The target is a C-type cytochrome from a Bacteroidota bacterium: MQKKIKRSFALLTLSITPLLLGKVFTQQPDKVIPDKYTNLKNPLSTDAKNLAAGAKIYKKVCWTCHGDNGKGNGPGAREIKTPVADFNNPVVAGRTDGALFWWISYGGNDMQPYKDVLSKDEIWQIIIYIRKIQNK

The starting design is a 92-residue minibinder: QMELSIKNLQKLLDEVFFSDKEVVDEEIYRQAQKMILEYVEKNYGKEAAEELKALGFSLEDAGYNYFNGKLVIFPRKKDKNGKTFVLRLEED

Predicted starting complex, target first:
Amino acid sequence: MQKKIKRSFALLTLSITPLLLGKVFTQQPDKVIPDKYTNLKNPLSTDAKNLAAGAKIYKKVCWTCHGDNGKGNGPGAREIKTPVADFNNPVVAGRTDGALFWWISYGGNDMQPYKDVLSKDEIWQIIIYIRKIQNK
Amino acid sequence: QMELSIKNLQKLLDEVFFSDKEVVDEEIYRQAQKMILEYVEKNYGKEAAEELKALGFSLEDAGYNYFNGKLVIFPRKKDKNGKTFVLRLEED
Repeated sequence: MQKKIKRSFALLTLSITPLLLGKVFTQQPDKVIPDKYTNLKNPLSTDAKNLAAGAKIYKKVCWTCHGDNGKGNGPGAREIKTPVADFNNPVVAGRTDGALFWWISYGGNDMQPYKDVLSKDEIWQIIIYIRKIQNK
Repeated sequence: QMELSIKNLQKLLDEVFFSDKEVVDEEIYRQAQKMILEYVEKNYGKEAAEELKALGFSLEDAGYNYFNGKLVIFPRKKDKNGKTFVLRLEED
């Protein structure tokens, strides 16, 4: 028994899909962080030199969006569409040092990648300073 | 002496903000600050440039970043309405 198979399956998706894909892409959860990064430990000690180096870079670059207090209220937050993370949000504060290293290195959610403009040590130093902002 | 352009200003700002040196040359700072003020005067007028100077603009206190491929400088100075100055440098 051959019944009419509806040939109307694709009509709705064709006219809306490009727009929805664009918006869905900007609203997707964070990319899956590779296990090798999640498990990385910060190889630098939390000493005054590393903290000061991290603070210097943070105050020149990261501050523009994240603010002096890490609340995501920096003056550059108005220049992007994605809300800037508050470092004291429990989800963000619960991320490992390796996860933070991955996010700073590769960017995402309107944050530019830094792996080609900052050294690995500088990225680790920023993380030391972020942990100070978080009172850790 | 570098020509005033977004490309030349970006080179100086990369040196100021992303140099791997522990101490950036004071001449590089001075050149970058001069070019920023010249850019502000050319694109926003002499009064805007003079206001920024009177507020004590210094790259040591400023931030910069890229937003949609454009350079934005944040002098850490507030205007009369309490808003932080934001200098948007456009590429041609």

The site centres on a helical stretch of the target bearing Lys56, Lys59, Lys60, Trp63 and Thr64, bordered by Asp68, Pro75, Gly76, Glu79, Ile80, Gln112 and Tyr114. The binder meets it with its first helix, the following loop and three strands. All structures and binding outcomes here are computed, and none has been measured. Each trial is made from, and compared with, the best design so far, termed the parent sequence.

The first trial, F18R, G63F and R76N, greatly underperforms in silico, and no reliable complex is predicted. In the parent sequence, Phe18 of helix 1 rests against target Val61, Val117 and Leu118, while Arg76 of strand 2 lies on target Trp63 and pairs with Asp68. Both side chains are lost, and a ring replacing binder Gly63 may crowd the interface.

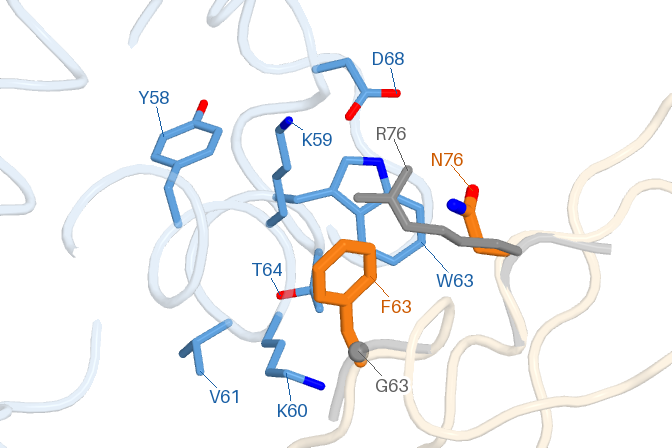
G63F and R76N near target Lys60, Trp63 and Asp68, with old side chains gray, new ones orange and target residues blue. Only one of the repeated predictions is pictured each time, with dashes for its possible hydrogen bonds; only those that persist from model to model count as bonds in the text.

F18D, E22A and V86N also underperform by a wide margin, leaving the binder's placement uncertain. Burying aspartate in the hydrophobic patch is probably costly, though binder Glu22, which hydrogen-bonds to target Lys56 through its backbone, and the peripheral Val86 change too.

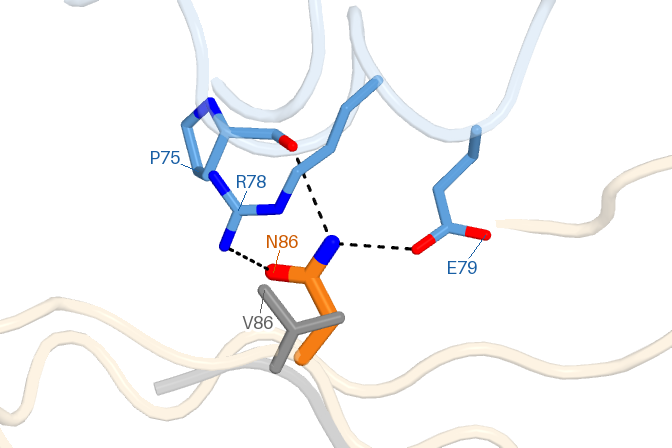
V86N beside target Pro75, Arg78 and Glu79.

With L59E, F67L and V86L, the design underperforms, though less severely. Binder Phe67, on strand 1, covers target Cys65, Gly76, Glu79 and Ile80, whereas the other two positions only graze the target. Without a dependable structure, the cause remains open.

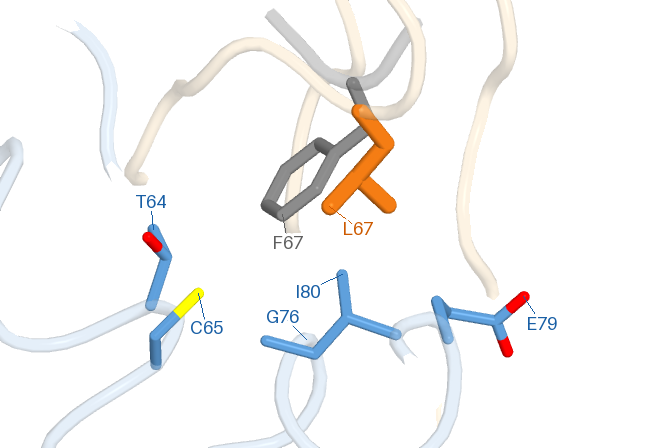
F67L beside target Cys65, Gly76, Glu79 and Ile80.

Combining E60G, N65F and R76G underperforms heavily and gives no settled binding mode. Phenylalanine cannot reproduce the hydrogen bonds from binder Asn65 to target Gln112 and Tyr114, the Arg76 side chain is gone, and two new glycines may loosen the binder's strands.

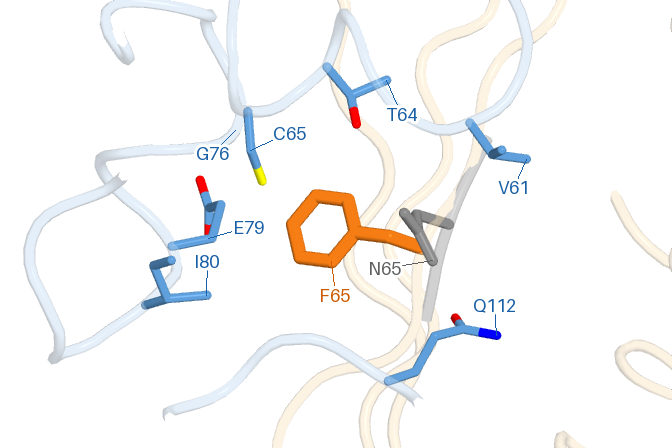
N65F beside target Val61, Thr64 and Gln112.

The trial of N65I, R76W and R88Y likewise underperforms greatly, without a credible complex. It removes the groups that pair with target Gln112, Tyr114, Asp68 and Glu79, the last normally met by Arg88 on binder strand 3. Hydrophobic bulk seems a poor replacement.

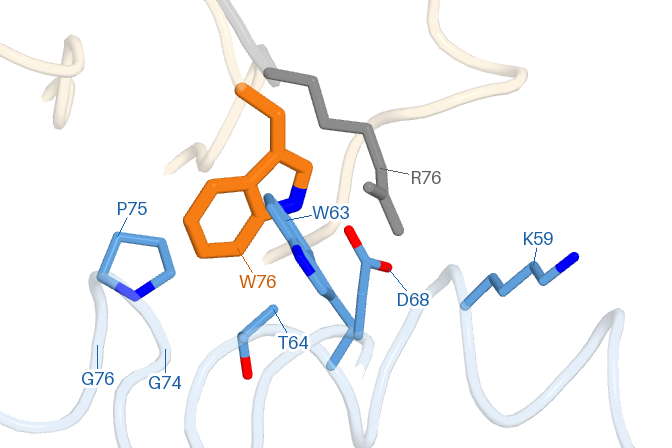
R76W near target Lys59, Trp63 and Asp68.

F17D, Y64E and F74H together underperform markedly, and the binder cannot be placed reliably. In the parent sequence, Phe17 and the Tyr64 backbone meet target Lys60, while Phe74 of strand 2 covers target Trp63, Thr64, Pro75 and Gly76. The smaller, more polar histidine may suit that surface poorly.

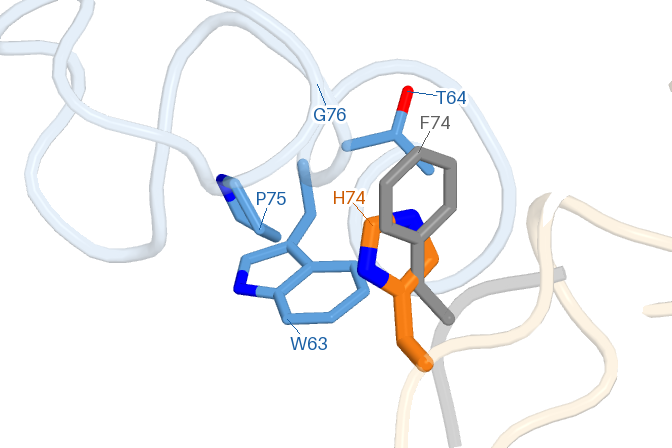
F74H near target Trp63, Thr64, Pro75 and Gly76.

F18Y, I28L and Y64H roughly match the parent sequence in silico and are not kept. Although the binder shifts, its Tyr18 covers the same hydrophobic patch, and His64 retains the bond to target Lys60, which involves only backbone atoms. Binder position 28 stays outside the interface.

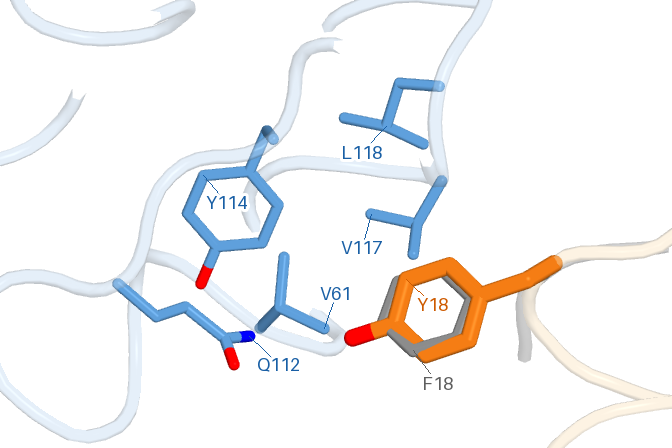
F18Y beside target Val61, Val117 and Leu118.

A variant carrying A62E, Y66I and R76W underperforms severely, with no trustworthy structure. Binder Ala62 and Tyr66 only brush the target, so losing the salt bridge to target Asp68 is a plausible, though not isolated, cause.

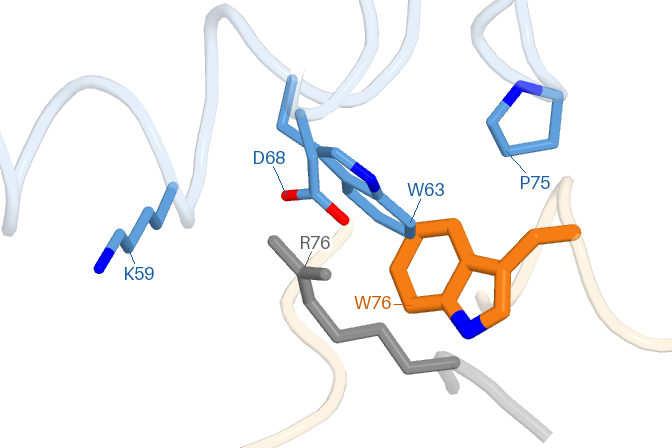
R76W near target Trp63, Asp68 and Pro75.

D61Q, F67L and K77M greatly outperform the starting design in silico and define a new parent sequence. Gln61 on strand 1 lies against target Lys59 and Trp63, where aspartate had no stable contact, perhaps because it is longer and neutral. Binder Leu67 keeps only target Glu79, and Met77 has no steady partner. The binder also shifts: its Asp14 pairs with target Lys60, Phe17 leaves that lysine, and Phe18 moves from target Val61 and Val117 to Lys56 and Lys60. Since F67L also appeared in an underperforming trial, its companions evidently matter.

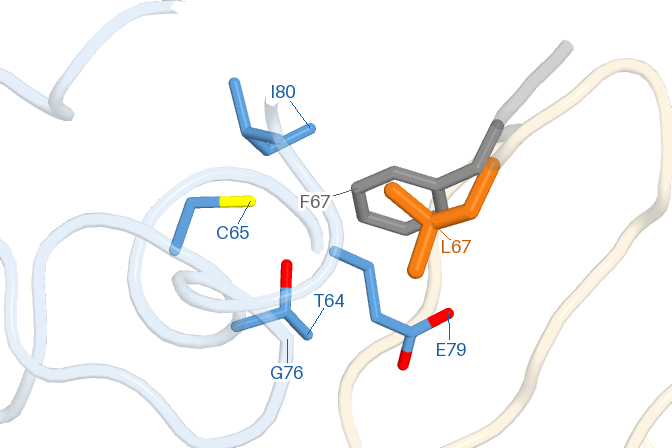
F67L beside target Cys65, Glu79 and Ile80.

Against this parent sequence, Q61I, L67Q and R88Y underperform greatly. Binder Ile61 keeps target Lys59 but loses Trp63, Gln67 scarcely reaches target Glu79, and Tyr88 forfeits the salt bridge to it. Gains elsewhere, including binder Asp20 pairing with target Lys56, apparently cannot compensate.

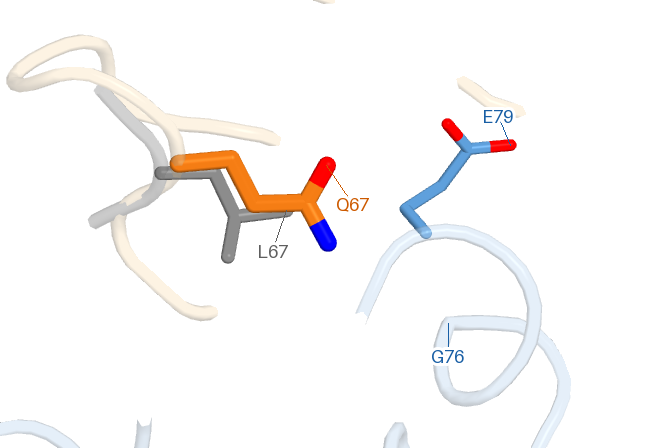
L67Q beside target Gly76 and Glu79.

S19H, Y66R and L67N also underperform heavily, yielding no convincing complex. Asparagine may pack poorly where leucine met target Glu79, but the substitutions at binder Ser19, a loop residue whose backbone bonds to target Lys56, and at Tyr66 could contribute.

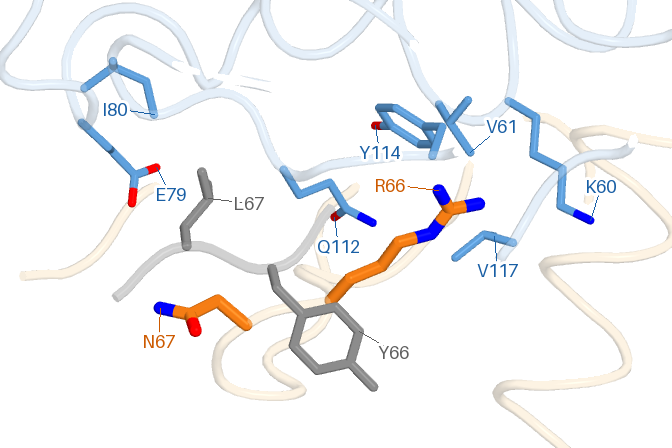
L67N and Y66R near target Glu79, Ile80 and Gln112.

With A62R, F74Y and R88L, the binder underperforms by a large margin. Its Arg62 gains a hydrogen bond to the backbone of target Lys60, but the binder shifts, and its Asp14 and Tyr64 lose their bonds to that lysine. Binder Tyr74 no longer covers target Trp63, and Leu88 cannot form a salt bridge with target Glu79.

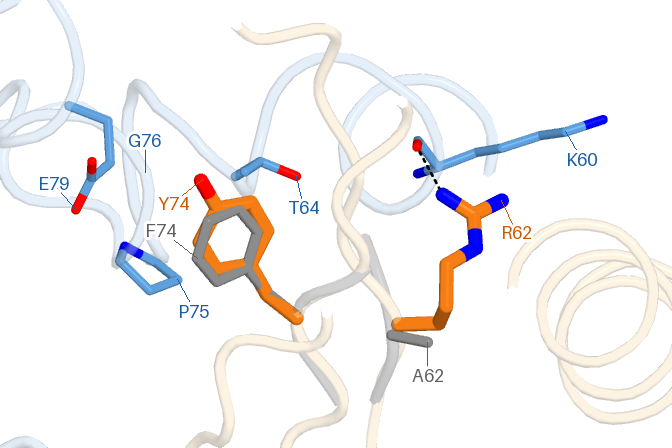
F74Y and A62R near target Lys60, Thr64 and Pro75.

The trial of D14S, G63S and R76K underperforms strongly in silico. Binder Ser63 adds hydrogen bonds to the target helix and Lys76 preserves arginine's contacts, yet the salt bridge to target Lys60 disappears and binder Phe74 leaves target Trp63. Even a small side chain at binder position 63 may disturb neighbouring packing.

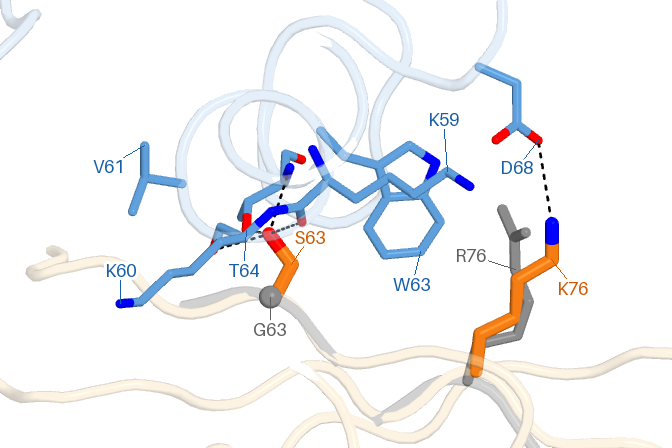
G63S and R76K beside target Lys60, Trp63, Thr64 and Asp68.

F17V, S19R and R88Q underperform the parent sequence. Binder position 17 remains marginal, Arg19 loses the backbone bond to target Lys56, and neutral Gln88 gives up the salt bridge to target Glu79. These losses seem to outweigh new hydrogen bonds from binder Gln61 and Asn65.

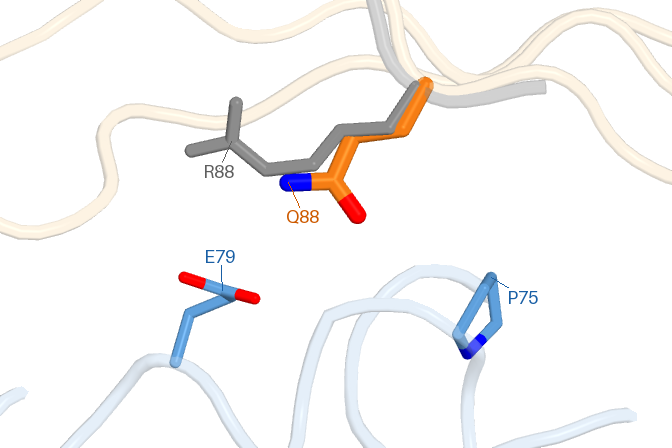
R88Q beside target Pro75 and Glu79.

S19M, Y64L and R76Q underperform severely, with the binding mode unresolved. Glutamine lacks the charge that complements target Asp68, and the other substitutions may disturb the backbone bonds to target Lys56 and Lys60.

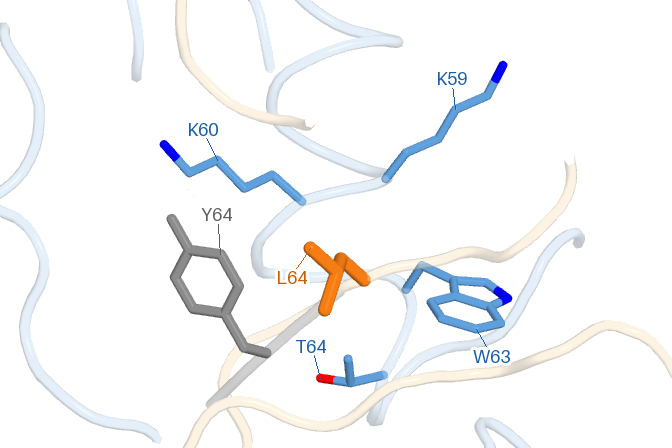
Y64L near target Lys59, Lys60 and Trp63.

E38D, L67I and N81D perform about level with the parent sequence, which is retained. Binder Ile67 leans on target Glu79 as leucine does, consistent with their similar size and hydrophobicity, and the other two positions make no lasting contact.

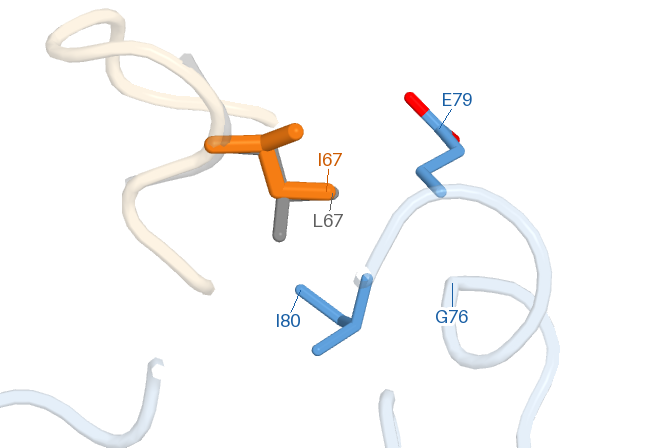
L67I beside target Gly76, Glu79 and Ile80.

F18Q, Y44F and L67F outperform the parent sequence in silico and are carried forward. Binder Gln18 still lies against target Lys56 and Lys60 and adds a hydrogen bond to the Lys56 backbone. The restored Phe67 regains target Cys65 and Ile80, while Phe44, in binder helix 2, is outside the interface. Binder Asp14 loses its salt bridge, but Asp20 pairs with target Lys56, and binder Gln61 and Asn65 bond to the target backbone. No single substitution can be credited.

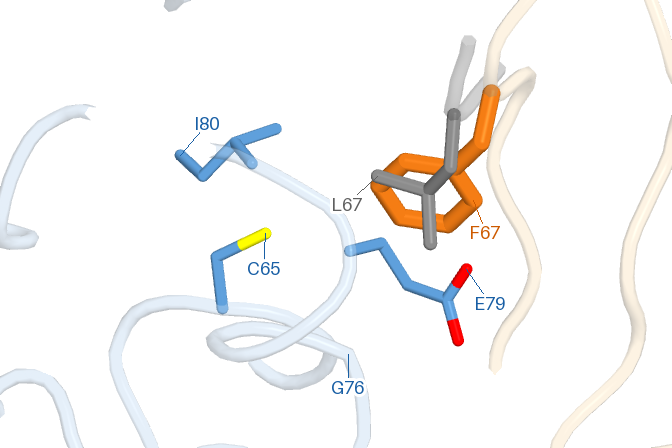
L67F beside target Cys65, Gly76, Glu79 and Ile80.

The best design overall carries F18Q, Y44F, D61Q and K77M and greatly outperforms the start in silico: QMELSIKNLQKLLDEVFQSDKEVVDEEIYRQAQKMILEYVEKNFGKEAAEELKALGFSLEQAGYNYFNGKLVIFPRMKDKNGKTFVLRLEED

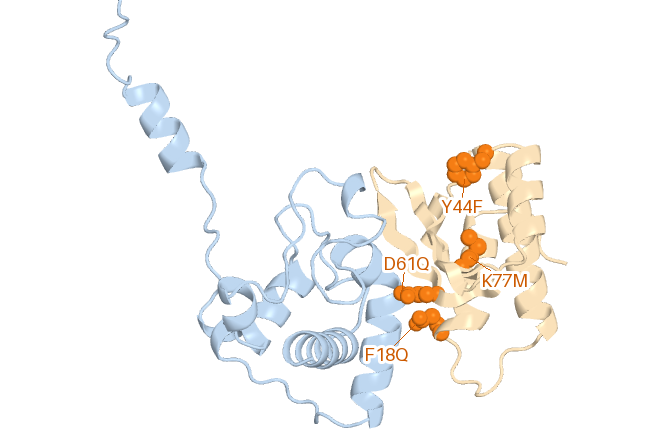
The final complex, with the target pale blue, the binder pale orange and side chains differing from the start as orange spheres.

For this target, the predictions favor a binder whose first strand lies closely along the lysine-rich helix, with a backbone bond from position 64 to target Lys60, glutamine at 61 against target Lys59 and Trp63, and asparagine at 65 reaching target Gln112 and Tyr114. They favor phenylalanine at binder position 74, over target Trp63 and Pro75, and a hydrophobic residue at 67, where phenylalanine reaches furthest. Binder Arg76 and Arg88 complement target Asp68 and Glu79, while binder Gln18, Ser19 and Asp20 gather around target Lys56.

The predictions disfavor replacing either arginine, Asn65 or Phe74, placing a polar amide at 67, or enlarging the binder's Ala62 or Gly63, even when this adds hydrogen bonds. Because substitutions always came in groups, each preference remains an inference.